A lone tryptophan, set on a helix among hydrophobic and basic residues, marked the binding site on the target, the tellurite resistance protein TerB from Streptomyces. Its partner was a three-helix minibinder of 65 residues.

Target: MSKEIQDWLAQRKAAFRGAPYRDASMAMCALVATADGSVHPAERKRVESLIEGHERLKHFPPDQLLRLFNRHIDRLSGDFRRARGGVLREIAKVRDQPALARAVIRTGVVIAGADGHYAHAERQVIHEVCQLLNVSPTEFGP

Starting binder: QLLSDEEIREVLEYFADAARDEATARAFRREAANVRGGATPELERRLLRQMRRADRDEAERLRRQ

The two are predicted to dock like this:
């Protein structure tokens, strides 16, 4: 039944177009990009590409996403310990919506490296976020 | 009226986002990338079954919280 599928899809699409998903995604990108204490040029380029082309993020104004990301980067580059709590709080906004939570984690995996070879620091961040969002890290590889 | 190609892609991308392992997620994304020629009643019945499974899995997770 096409109508039933269409209605189901409309409800799910609204969640992916909301502020919680937007905010958690940019916080996740920033947390992964600063995992070892510095912003890697490759991760920054991946975030910029993702903002412009990702199916779930392309519906947000790209300058809005970049401002959110850069704000987190600036804060994390300054006082990392103080800023980290706020970044994790933004990620936690999607805790109760499993599809959003998994999508946010996958965004972090993409930023860390699409071929599955992560630096230790990035793996630790991904695993920590998995715990925060009640998702098994084994869902995303070793 | 059957689903458009874009609607089919969007459903399959949702299934990829909701998938509980990367192999399953990759399979859904691959299927979404290859959508052409529109839906059939058989495809829509399969998507309905997968939607119901996704709803059950989400409900089960929320009960465990």
């Amino acid at each position: 039944m096409s109508k039933e599928i269409q209605d189901w899809l409309a409800q799910r699409k609204a969640a992916f177009r909301g502020a919680p998903y937007r905010d958690a995604s940019m916080a996740m990108c920033a947390l992964v990009a600063t995992a070892d204490g510095s912003v890697h040029p490759a991760e920054r380029k991946r975030v910029e590409s993702l903002i412009e082309g990702h199916e779930r993020l392309k519906h947000f104004p790209p300058d809005q996403l970049l401002r959110l990301f850069n704000r987190h980067i600036d804060r994390l580059s300054g006082d990392f310990r103080r800023a980290r709590g706020g970044v994790l709080r933004e990620i936690a906004k999607v805790r109760d919506q499993p599809a959003l939570a998994r999508a946010v984690i996958r965004t972090g995996v993409v930023i860390a490296g699409a071929d599955g070879h992560y630096a230790h620091a990035e793996r630790q961040v991904i695993h920590e976020v998995c715990q925060l969002l009640n998702v098994s890290p084994t869902e995303f590889g070793p | 009226q059957l689903l458009s190609d874009e609607e089919i892609r969007e459903v399959l991308e949702y299934f990829a986002d909701a998938a509980r392992d990367e192999a399953t997620a990759r399979a859904f994304r691959r299927e979404a990338a290859n959508v052409r020629g529109g839906a059939t009643p058989e495809l829509e019945r399969r998507l309905l079954r997968q939607m119901r499974r996704a709803d059950r899995d989400e409900a089960e997770r929320l009960r465990r919280q």

All structures and binding effects here were predicted by computation, not measured. In the starting model, the binder's Tyr14 and Phe15 (helix 1) and Met51 and Asp55 (helix 3) surrounded that tryptophan, Trp8. Binder carboxylates paired with the target's Arg12, Lys13, Arg56 and Arg106.

## Variant 1

Met51Ile left predicted binding about unchanged relative to the starting design, which remained the running best. The shorter, branched side chain in helix 3 gave up the target's Glu4 but kept hydrophobic contact with its Ile5 and Trp8.

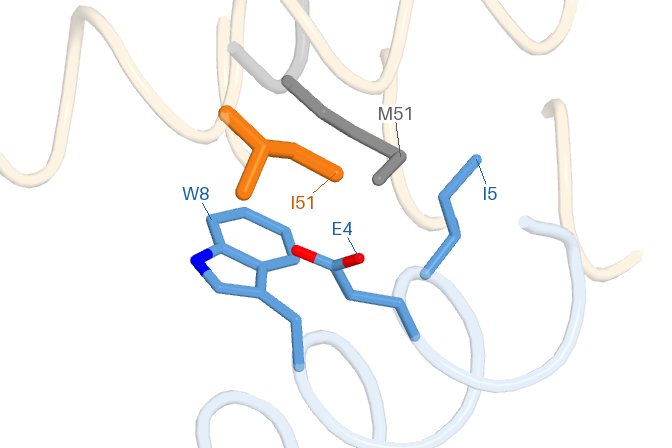
Met51Ile, with the old side chain gray, the new one orange, and the target's Glu4, Ile5 and Trp8 blue. The close-ups each come from a single predicted structure, whose polar contacts are dashed; the text goes by what most predictions agree on, which may be fewer bonds.

## Variant 2

Glu13Tyr, in helix 1, strongly favored binding in the prediction and was carried forward. The glutamate had only grazed the target's Arg56, whereas the tyrosine lay against the neighboring Glu55. Adding a broad ring while removing negative charge near that acid may explain the gain.

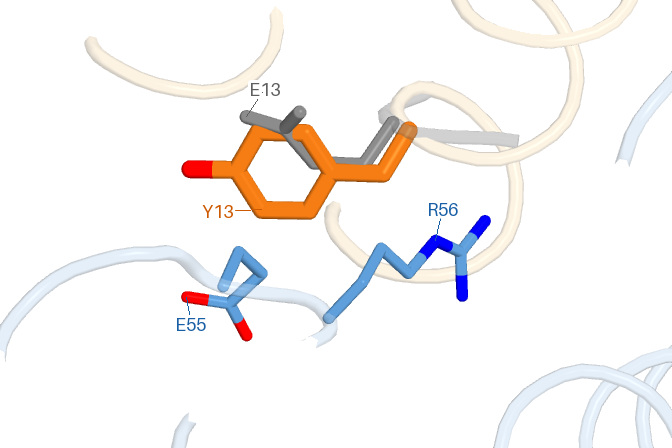
Glu13Tyr beside the target's Glu55 and Arg56.

## Variant 3

Taken together, Arg20Ala + Arg61Trp appeared to favor modelled binding, and both were kept. Binder loop residue 20 had held a positive charge near the target's Arg102. With alanine there, binder Ala18 gained a backbone hydrogen bond to that arginine. In helix 3, the tryptophan lost a hydrogen bond but spread over the target's Arg95, Asp96 and Pro98. Reduced repulsion, wider packing or both could have helped.

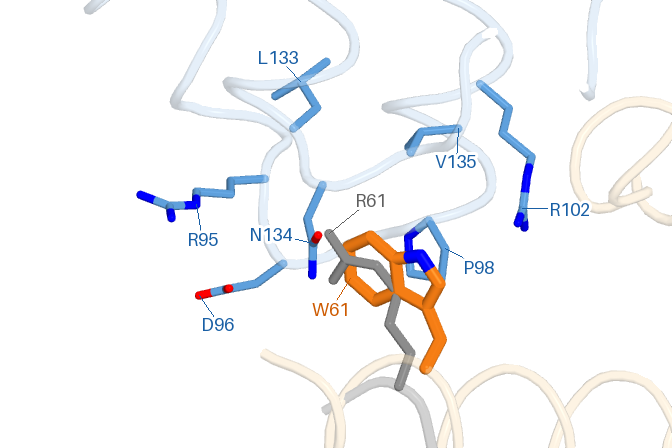
Arg61Trp with target residues including Arg95, Asp96 and Pro98.

## Variant 4

On this prediction, Leu3Tyr + Glu58Phe + Leu62Asn would make binding weaker, so the set was dropped. The tyrosine, in the binder's opening loop, hydrogen-bonded to the target's backbone but left its Gln6, and binder Gln1 and Glu44 lost their hydrogen bonds to target Ser2. New contacts from helix 3 to the target's Gln97 and Asp96 backbone apparently did not compensate.

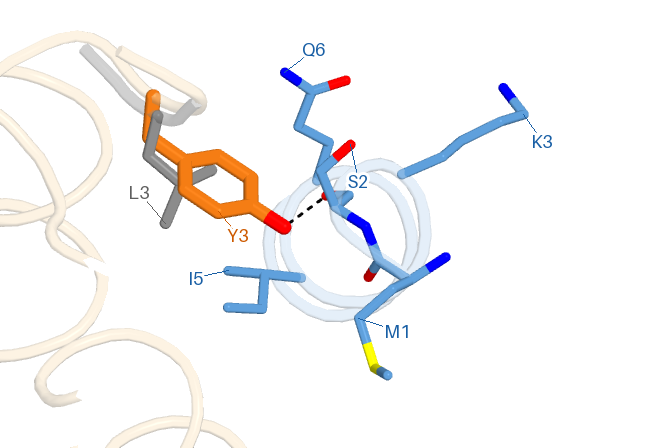
Leu3Tyr near the target's Met1, Ser2, Ile5 and Gln6.

## Variant 5

The Val11Ala + Tyr14Arg + Ala18Met variant showed much poorer predicted binding and was discarded. Binder Tyr14 had nestled among the target's Trp8, Arg12, Phe16 and Ala99. Arginine lost the last two and brought positive charge near target Arg56, a plausible cause. The methionine, also in helix 1, reached target Trp8 but lost the backbone bond to Arg102, so blame may be shared.

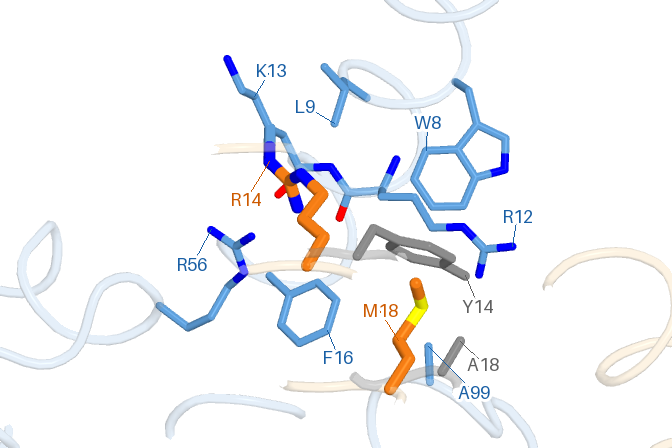
Tyr14Arg + Ala18Met among the target's Trp8, Arg12, Phe16, Arg56 and Ala99.

## Variant 6

Ala18Glu + Glu44Asn + Met51Ile greatly weakened computed binding and was not kept. The new glutamate formed a salt bridge with target Arg12, but backbone hydrogen bonds to target Arg102 and Arg106 disappeared. The asparagine in helix 3 lost touch with target Ile5. Since Met51Ile alone had been neutral, the other changes were likelier causes.

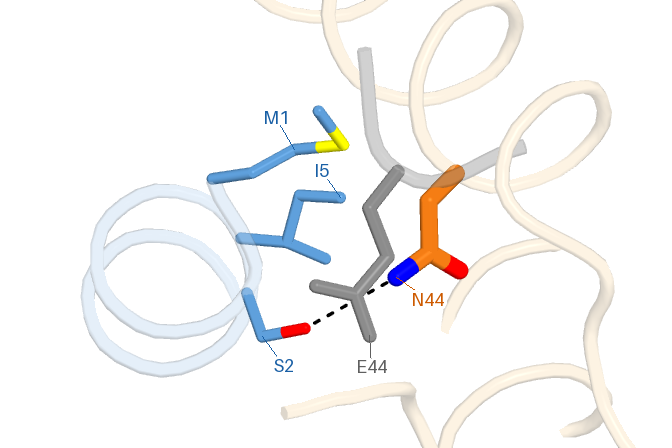
Glu44Asn beside the target's Met1, Ser2 and Ile5.

## Variant 7

With Glu7Asp + Asp17Asn, predicted binding was essentially unchanged, and the running best stood. Both helix 1 residues kept their polar partners: the aspartate still bonded to target Gln6, and the asparagine replaced a salt bridge to target Arg56 with a hydrogen bond. Charge at binder position 17 therefore seemed dispensable.

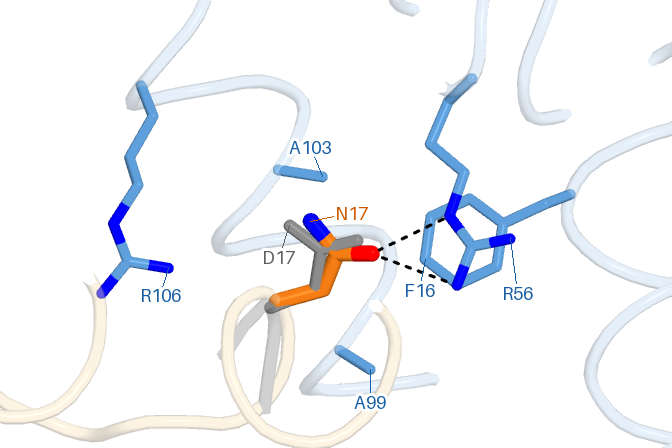
Asp17Asn with the target's Phe16, Arg56, Ala99, Ala103 and Arg106.

## Variant 8

Ala27Gly, in helix 2, had a roughly neutral influence on modelled binding and was set aside. Neither residue made lasting contact with the target.

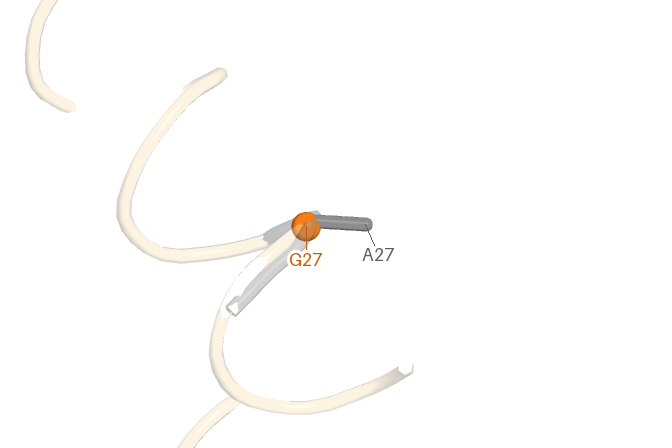
Ala27Gly, with no target residue near enough to draw.

## Variant 9

As a pair, Tyr14Glu + Glu22Lys appeared to disfavor predicted binding sharply and was rejected. The new glutamate bridged to the target's Arg12 and Arg56 but abandoned its Phe16 and Ala99. In helix 2, the lysine lost the salt bridge to target Arg106, along with contacts to Glu139 and Phe140. New charge pairs evidently could not cover these losses.

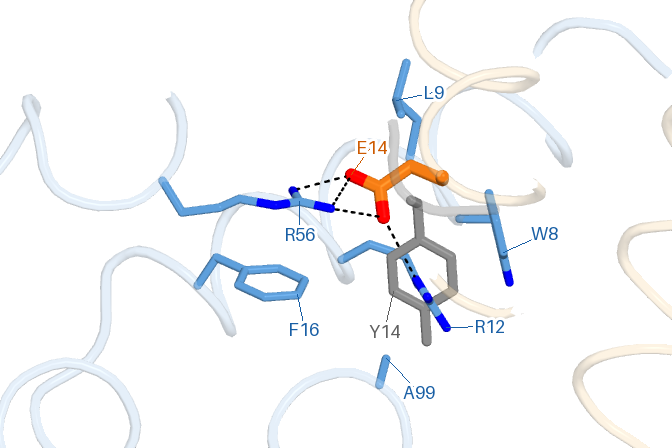
Tyr14Glu among the target's Trp8, Arg12, Phe16, Arg56 and Ala99.

## Variant 10

By this prediction, Glu44Tyr would make binding little different, and it was not adopted. The ring stayed against the target's Met1 and Ile5 but gave up the hydrogen bond to its Ser2. Nearby, binder Leu47 gained contact with target Ile5, suggesting an even trade.

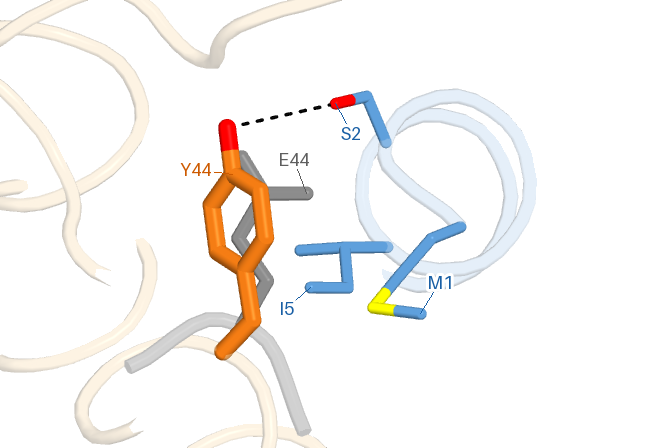
Glu44Tyr beside the target's Met1, Ser2 and Ile5.

## Variant 11

The Gln1Ser + Glu7His + Asp17Gln variant showed poorer computed binding and was dropped. The serine preserved a backbone bond to target Ser2, but the histidine lost the hydrogen bond to target Gln6, and the glutamine met target Arg56 without a salt bridge. Because asparagine had been tolerated at position 17, the lost hydrogen bond or glutamine's extra length seemed likelier causes than charge.

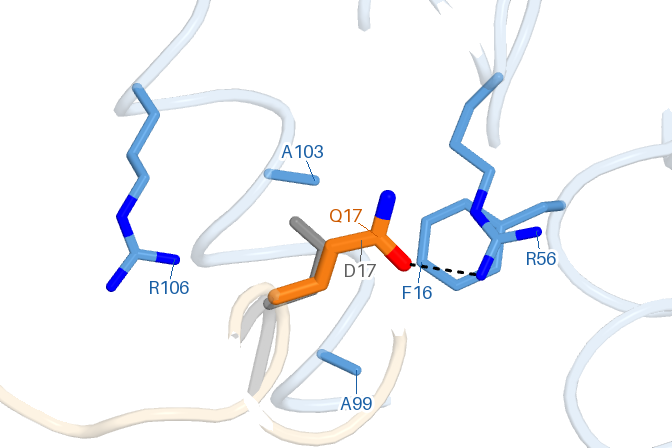
Asp17Gln with the target's Phe16, Arg56 and Arg106.

## Variant 12

Ala39Gly + Glu44Tyr + Ala54Val strengthened predicted binding and became the running best. In helix 3, valine pressed against target Trp8, which alanine had scarcely reached. The tyrosine again covered target Met1 and Ile5, while the loop glycine made no stable contact. With Glu44Tyr neutral alone, valine was an attractive explanation, although no variant isolated it.

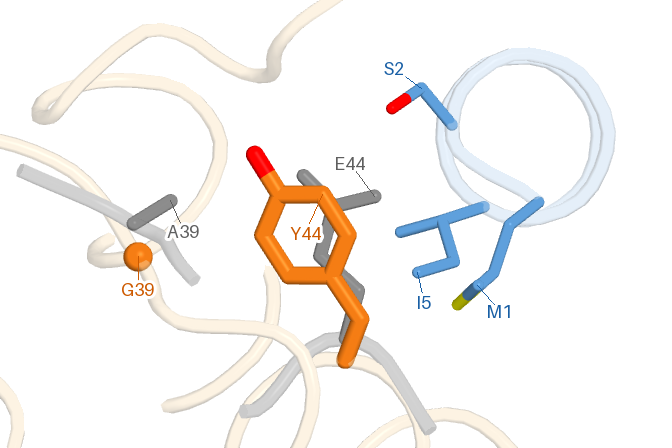
Glu44Tyr + Ala39Gly, with the target's Met1, Ser2 and Ile5.

## Variant 13

Met51Ile left modelled binding about unchanged relative to the new running best and was again passed over. Either hydrophobic side chain rested on the target's Ile5 and Trp8.

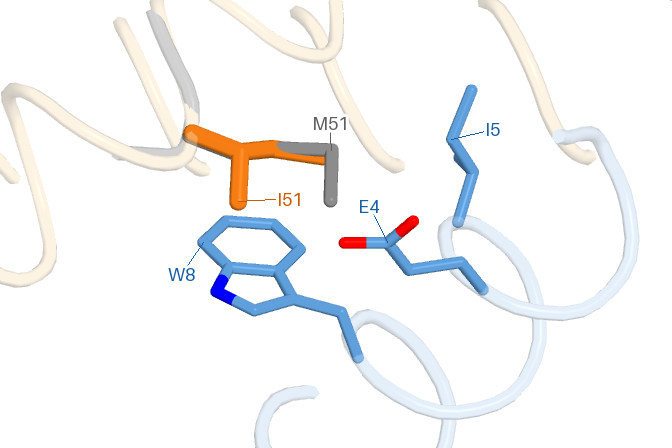
Met51Ile near the target's Glu4, Ile5 and Trp8.

## Variant 14

Tyr14Glu + Ala18Asn, within helix 1, strongly disfavored predicted binding and was discarded. Glutamate again exchanged packing against target Phe16 and Ala99 for salt bridges. The asparagine lost the backbone bond to target Arg102, and binder Ala16 lost its bond to target Arg106. Filling this basic patch seemed to matter more than matching its charge.

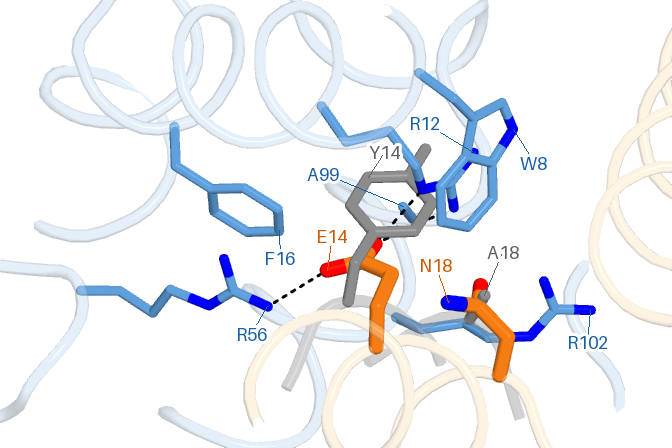
Tyr14Glu + Ala18Asn among the target's Trp8, Arg12, Phe16, Arg56, Ala99 and Arg102.

## Variant 15

Together, Leu3Ala + Glu58Leu appeared to disfavor computed binding heavily, and neither was kept. Alanine surrendered most of the opening loop's hold on target Ser2, Ile5 and Gln6. The new leucine in helix 3 met target Gln11, Arg12 and Gln97 instead of Pro98. The whole binder shifted and lost backbone bonds to target Arg106, though which change moved it was unclear.

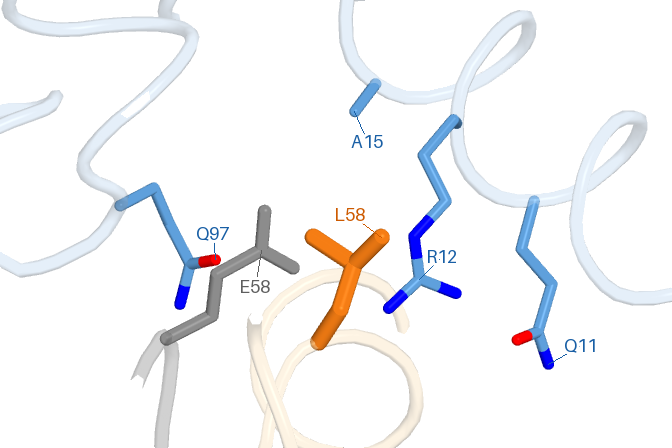
Glu58Leu, with the old binder overlaid on the new pose, near the target's Gln11, Arg12, Ala15 and Gln97.

## Variant 16

As predicted here, Tyr44Asn + Trp61Phe + Gln65Lys would make little difference to binding, so the running best stayed. The asparagine hydrogen-bonded to target Ser2, while the smaller ring kept target Pro98 and Val135 but released Arg95 and Asp96. The terminal lysine paired with target Asp96 yet approached the positive Arg95, so gains and losses may have cancelled.

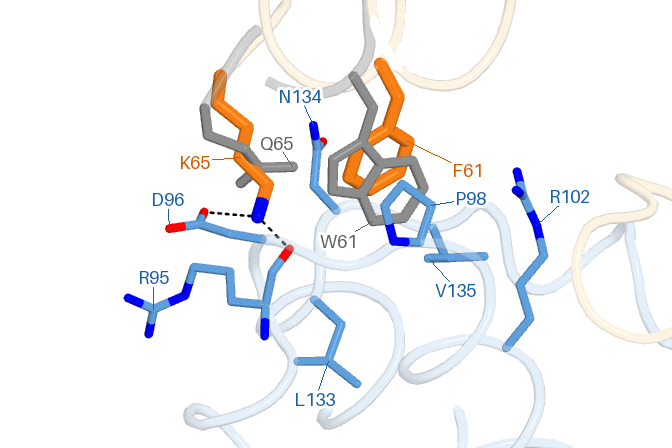
Trp61Phe + Gln65Lys near the target's Arg95, Asp96, Pro98, Asn134 and Val135.

## The design and its lessons

Variant 12 was the overall best, with a confidently modelled interface and far better predicted binding than the start. It carried Glu13Tyr + Arg20Ala + Ala39Gly + Glu44Tyr + Ala54Val + Arg61Trp.

Final binder: QLLSDEEIREVLYYFADAAADEATARAFRREAANVRGGGTPELYRRLLRQMRRVDRDEAEWLRRQ

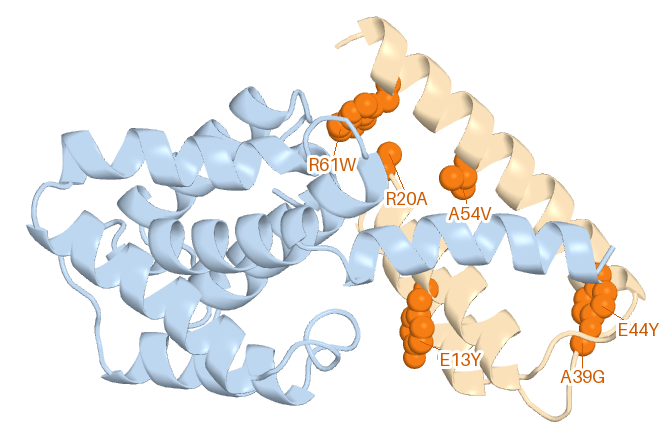
The final complex, with the target pale blue, the binder pale orange and the changed side chains as orange spheres.

The predictions favored hydrophobic cover for the target's Ile5 and Trp8, supplied by binder Leu3, Phe15, Leu48, Val54 and either methionine or isoleucine at 51. They also favored aromatic rings at binder positions 14, between target Trp8 and Phe16, and 61, over target Pro98. Tyrosine at binder position 13 gave the only gain traced to a single change, although it had no steady contact in the final model.

Around this core, the predictions favored a small residue at binder position 18, no positive charge at 20, glutamate at 22, and hydrogen-bonding side chains at 7 and 17. Most of these preferences were inferred from combined changes. They argued against removing the ring at 14, shrinking Leu3 or disturbing the binder's backbone bonds to target Arg102 and Arg106, even in exchange for new salt bridges.